User: Which surface does this nanobody cover on its target, a YCII-related domain-containing protein from Prochlorococcus?

Target: MPFFVKTEIIKKEYLINNDLKRKIINEHIDWVKKLKKEGINIKSGFLVDELNRPGDGGLLILEMNNYRNALKIIKNDPMIKNDLVEWKLNEWVDPNKSI

Starting nanobody: EVQLLESGGGEVQPGGSLRLSCAASGFTIEDYSMSWYRQAPGKQREWVSTILGETAILYAESVKGRFTISRDNAKNTLYLQMSSLRAEDTAVYYCAARQKSGPYSWFGGLPPKDYWGQGTLVTVKP

Co-folded model of the target and the binder:
């Protein structure tokens, strides 16, 4: 089954608003937990540099049968519903599994 | 076609209250970032408040604690409840909508467009 990757970065106008970020990130964490309980293979986290500093955005990995169904799930992400991030959704293709 | 129509403006005494409405058509307001702006005579348009989602709401410092933004998705309508009104709140109030970022915001999709209503006048008497 294909894997899809959502990458995101918090929009510049919200970077200094720690209360807004914390609130929506907590909603996101709960949303991921709900999907895991429903049997969806999903992982989410944020990226850090070599000094463990955040600021390079977030990464979410989702196993789903096609892009359209992955997009339906991802549109319900609180980070996206609240327009907190610039984002993209891509299929991750393992070249070692191709025929 | 996107259309925004404000209503509920009028004259009010200092300390009074008004509720502005913005009826939207041609789109579902839940899919947009919805905002209020205002423009006093001879001044630049200033941001008042934005509702990004169910729980993400922002206010300009000058209106915090006095104004409340809300929406009714079933009526496709944005609201601004204004209380403790002051003379400096006198302005034309505008509803605005901005399309939320899509799944290819980094890959040259169409840029978000701002849609504006015609405005409703709020006058707070001296």

Model: The modelled site spans strands, helices and loops, mixing charged and hydrophobic side chains. All structures and binding changes here are computed, not measured. Numbering runs sequentially along each chain, not by an antibody scheme.

User: Each round is compared with the best design so far, the parent sequence. Is the binder's CDR3 variant K100D/F107P stronger or weaker?

Model: The starting nanobody has no reliable pose, so its contacts are unknown. The variant is predicted to be weaker. It reverses a charge and removes an aromatic ring, but its placement is too uncertain to explain the loss.

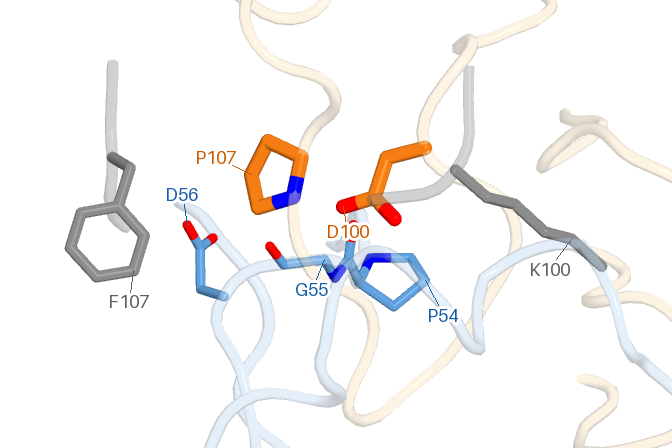
K100D/F107P overlaid near target P54, G55 and D56, with old side chains gray, new ones orange and target residues blue. Only one of the repeated predictions is pictured each time, with dashes for its possible hydrogen bonds; the text follows the consensus of the predictions, so the two can differ.

User: Does G102W/S105V, also in CDR3, improve or worsen binding?

Model: It worsens predicted binding. Both positions become bulkier and more hydrophobic, with no dependable contacts to interpret.

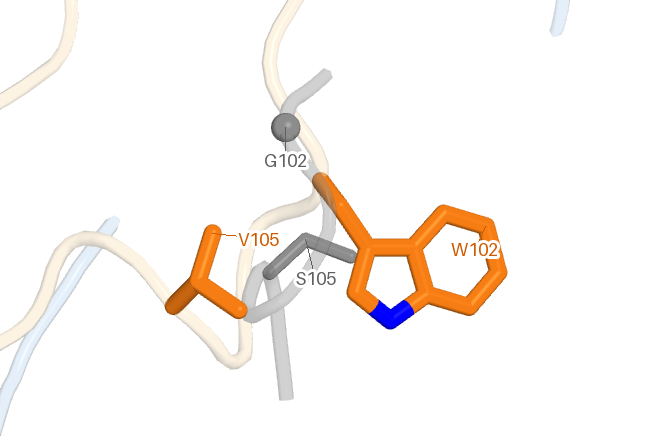
G102W/S105V, with the old binder overlaid on the new pose.

User: Give me a call on P103Y/W106F in the same loop: keep, cut or indifferent?

Model: Cut; modelled binding worsens. The loop loses a rigid proline and an indole, and its position remains unresolved.

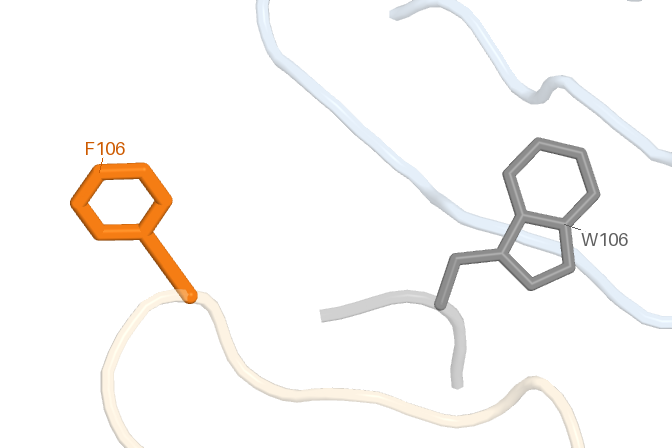
W106F, with the old binder overlaid on the new pose.

User: Does S33Y/W106L, spanning CDR1 and CDR3, sacrifice binding strength?

Model: Yes, predicted strength falls, again without a trustworthy pose to say why. The starting design remains the parent sequence.

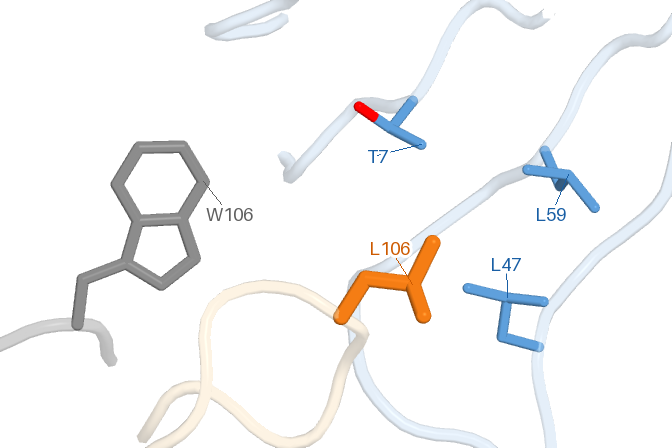
W106L overlaid near target T7, L47 and L59.

User: Should I expect E54P/P112R, in CDR2 and CDR3, to leave binding intact or change it?

Model: Expect a change for the better, and both substitutions carry forward. A pose emerges with binder P54 against target K81 and N82. Binder R112 forms a salt bridge with target E86, despite the target's positive K11 nearby. Loop stiffening and charge pairing could each contribute.

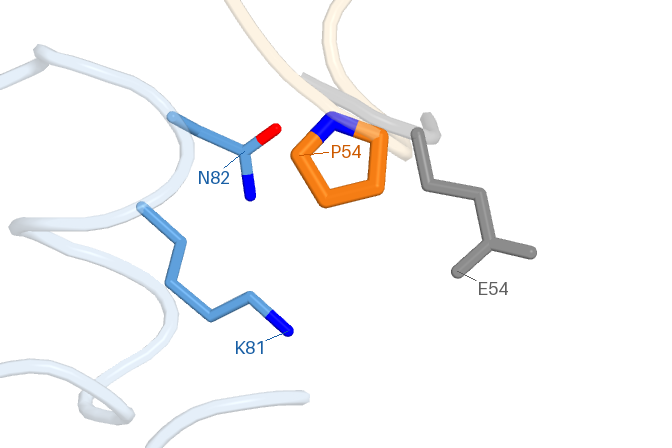
E54P beside target K81 and N82.

User: Is P54I/Y104N stronger or weaker than this parent sequence?

Model: Binder P54 has the contacts just described, while Y104 in CDR3 hydrogen-bonds to target Y67 and the backbones of W87 and L89. The variant is predicted to be far weaker. Its pose becomes uncertain, perhaps through losing proline's rigidity, tyrosine's bonds or both.

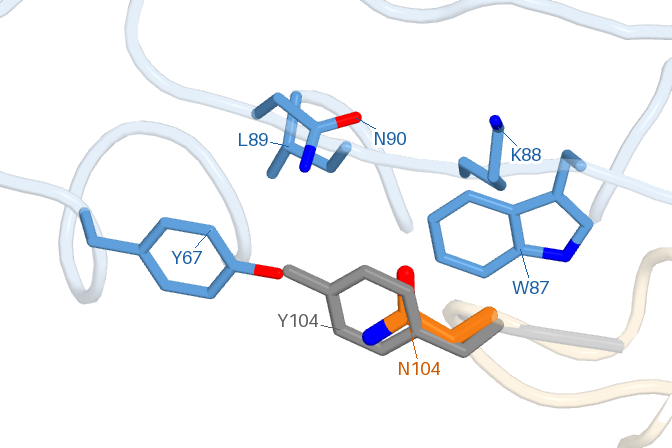
Y104N beside target Y67, W87 and L89.

User: Does G53H/P103M improve or worsen binding?

Model: Binder G53 in CDR2 grazes target K81 and N82; binder P103 rests on target W87 and pairs with the K88 and L89 backbones. Predicted binding worsens sharply, leaving no clear pose. Histidine may crowd CDR2, or methionine may loosen the shape that aligns CDR3 with the target strand.

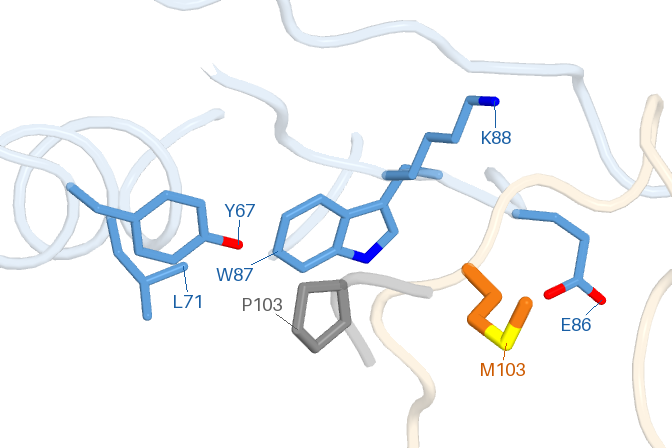
P103M placed on the earlier pose, near target L71, W87 and K88.

User: Keep or cut P54L/W106P?

Model: Binder P54 meets target K81 and N82, while binder W106 covers target T7, E8, I9, E86 and K88 and hydrogen-bonds to E86's backbone. Cut; computed binding is far worse, with no settled pose. Proline offers much less surface than tryptophan and cannot donate a hydrogen bond, though P54L may share the blame.

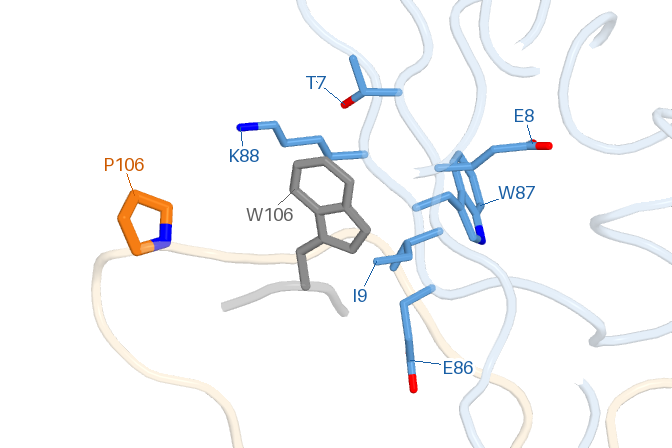
W106P placed on the earlier pose, near target I9, E86 and K88.

User: Does P54E/W106F, replacing those same residues, sacrifice strength?

Model: Yes, a great deal in the prediction, and the pose is unreliable. Phenylalanine lacks the indole's hydrogen-bond donor, and restoring glutamate may relax CDR2. The effects cannot be separated.

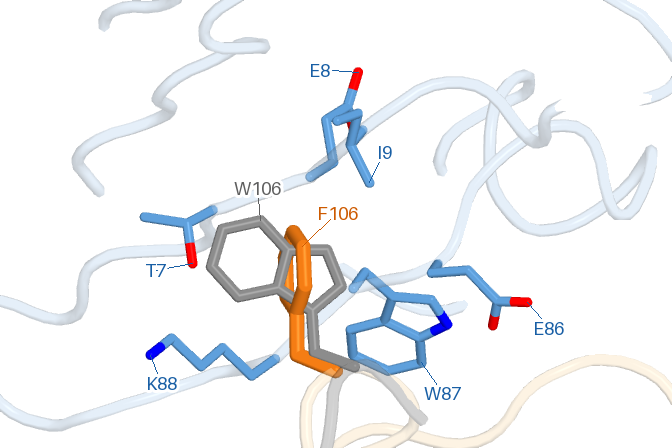
W106F beside target T7, I9, E86 and K88.

User: Should G102F/S105D/F107H leave binding intact?

Model: Binder G102 hydrogen-bonds through its backbone to target W87, binder S105 bonds to target E86 and the W87 backbone, and binder F107 leans on target K88. Expect a change for the worse. F102 only brushes target W87, D105 and H107 lack steady partners, and binder P103 loses its bond to target L89. Repulsion between the new aspartate and target E86 is one possible cause.

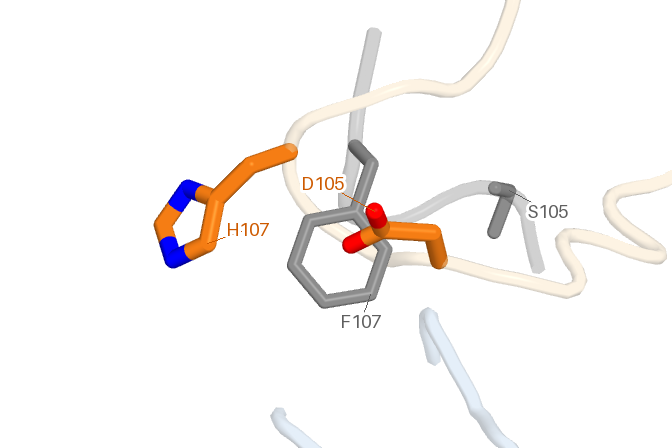
S105D/F107H, with the old binder overlaid on the new pose.

User: Is S33V/Y104N a stronger or weaker binder?

Model: Binder S33 hydrogen-bonds to target D83, and binder Y104 to target Y67, W87 and L89. The variant is predicted to be stronger and becomes the parent sequence. V33 sits against target D83, while N104 keeps only the backbone pairing with target W87.

Binder R98 gains a salt bridge to target D83 and a hydrogen bond to target Y14, though it nears K11. That may outweigh lost contacts, including binder L58 with target Y14 and binder P103 with target L89. Since Y104N is tolerated here, P54I looks the likelier culprit in their shared round.

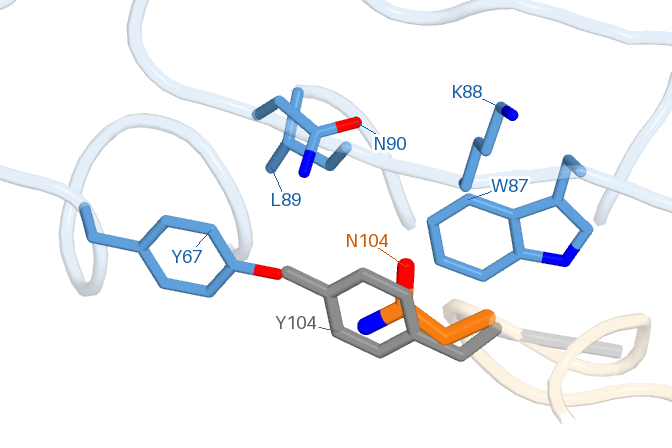
Y104N beside target Y67, W87 and L89.

User: Does P54D/W106L improve or worsen binding?

Model: Binder P54 now rests on target K81, and binder W106 still spans both target strands. Modelled binding worsens. L106 gains a backbone pairing with target W87, and some contacts form elsewhere, but D54 only skims target N82 and binder T55 loses its hold on target E27 and N82. Disturbing CDR2 plausibly costs more than the gains repay.

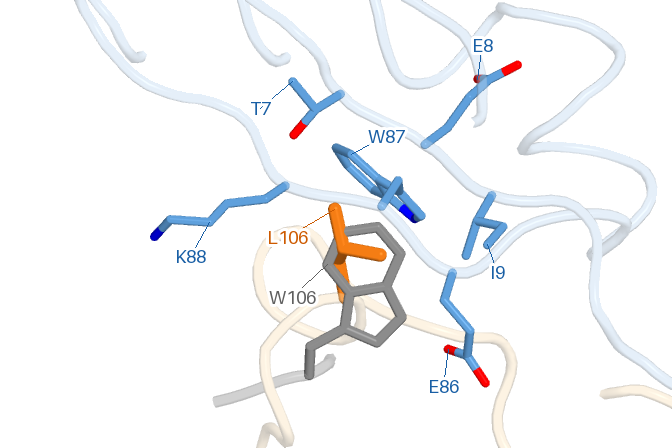
W106L beside target T7, I9, W87 and K88.

User: What is the call on L58V/N104L/W106L: keep, cut or indifferent?

Model: Binder L58 in CDR2 only grazes target Y14, N17 and L20. Binder N104 pairs with target W87's backbone, and W106 covers the strands as before. Keep; predicted binding improves, and all three enter the parent sequence.

V58 and binder framework residue W47 settle against target L15, and binder L52 shifts from target Y14 to I16. L104 makes little contact, but L106 retains the strand coverage and pairs with target W87's backbone. Better hydrophobic fit may explain the gain, although no substitution is isolated and W106L also appears in losing variants.

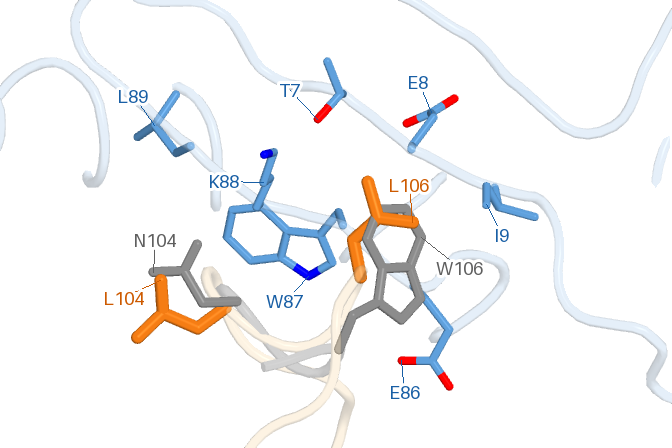
N104L/W106L beside target I9, E86, W87 and K88.

User: Does T55G/G102F/S105K sacrifice strength?

Model: Binder T55 lies against the target helix at K23, I24 and E27, hydrogen-bonding to E27 and N82. Binder G102 and S105 retain their bonds to the target strand. Yes, predicted strength drops steeply, and no convincing pose remains. Both loops probably lose anchors at once.

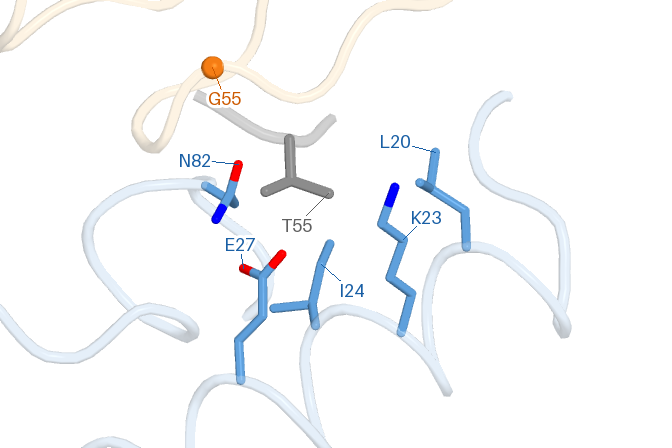
T55G placed on the earlier pose, near target K23, I24, E27 and N82.

User: Should I expect K100A/S105L to change binding?

Model: Binder K100 touches target D83 and bonds to K81's backbone, while binder S105 holds target E86 and W87. Expect much worse binding, with an uncertain pose. Neither replacement side chain can hydrogen-bond, which may explain it.

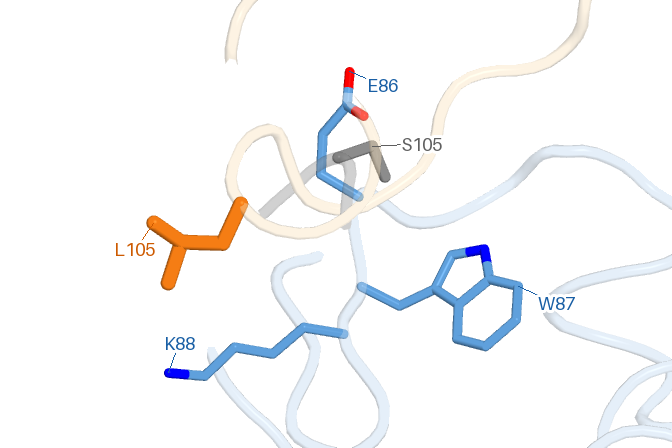
S105L placed on the earlier pose, near target E86, W87 and K88.

User: Is V33Q/S105F stronger or weaker?

Model: Binder V33 rests on target D83, and S105 has the same bonds. The prediction is far weaker. Q33 hydrogen-bonds to target D83, but F105 finds no steady partner. Binder G102, P103 and L106 lose contacts with target W87, L71 and T7, respectively, suggesting that the ring displaces CDR3.

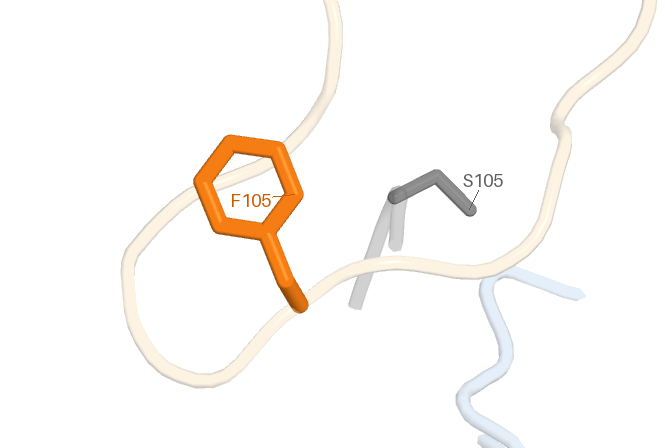
S105F, with the old binder overlaid on the new pose.

User: Which design comes out best overall?

Model: The one carrying S33V/E54P/L58V/Y104L/W106L/P112R. It is predicted to bind far better than the start, with moderate confidence in its interface.

Final sequence: EVQLLESGGGEVQPGGSLRLSCAASGFTIEDYVMSWYRQAPGKQREWVSTILGPTAIVYAESVKGRFTISRDNAKNTLYLQMSSLRAEDTAVYYCAARQKSGPLSLFGGLPRKDYWGQGTLVTVKP

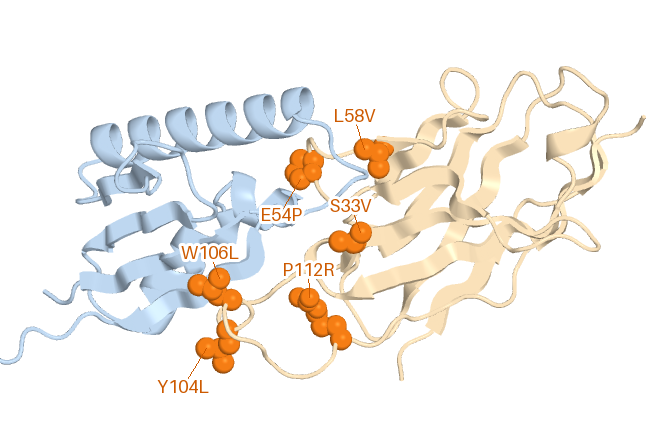
The whole complex, with the target pale blue, the binder pale orange and side chains that differ from the start as orange spheres.

User: What does this target want from a binder?

Model: The predictions favor a CDR3 whose backbone hydrogen-bonds along target W87 to L89, with glycine at binder position 102, proline at 103, a small polar serine at 105 and hydrophobic leucine at 106. Position 104 is more permissive. Binder R98 and R112 supply positive partners for target D83 and E86, supported by binder V33, K100 and S101.

In CDR2, they favor rigid P54 against target K81, T55's hydroxyl at target E27, and aliphatic L52 and V58 over target I16 and L15.

They argue against replacing binder P54, enlarging G102, or putting bulk or charge at 105. Every such variant fares worse in the model, though each also carries other substitutions, so these preferences remain inferences.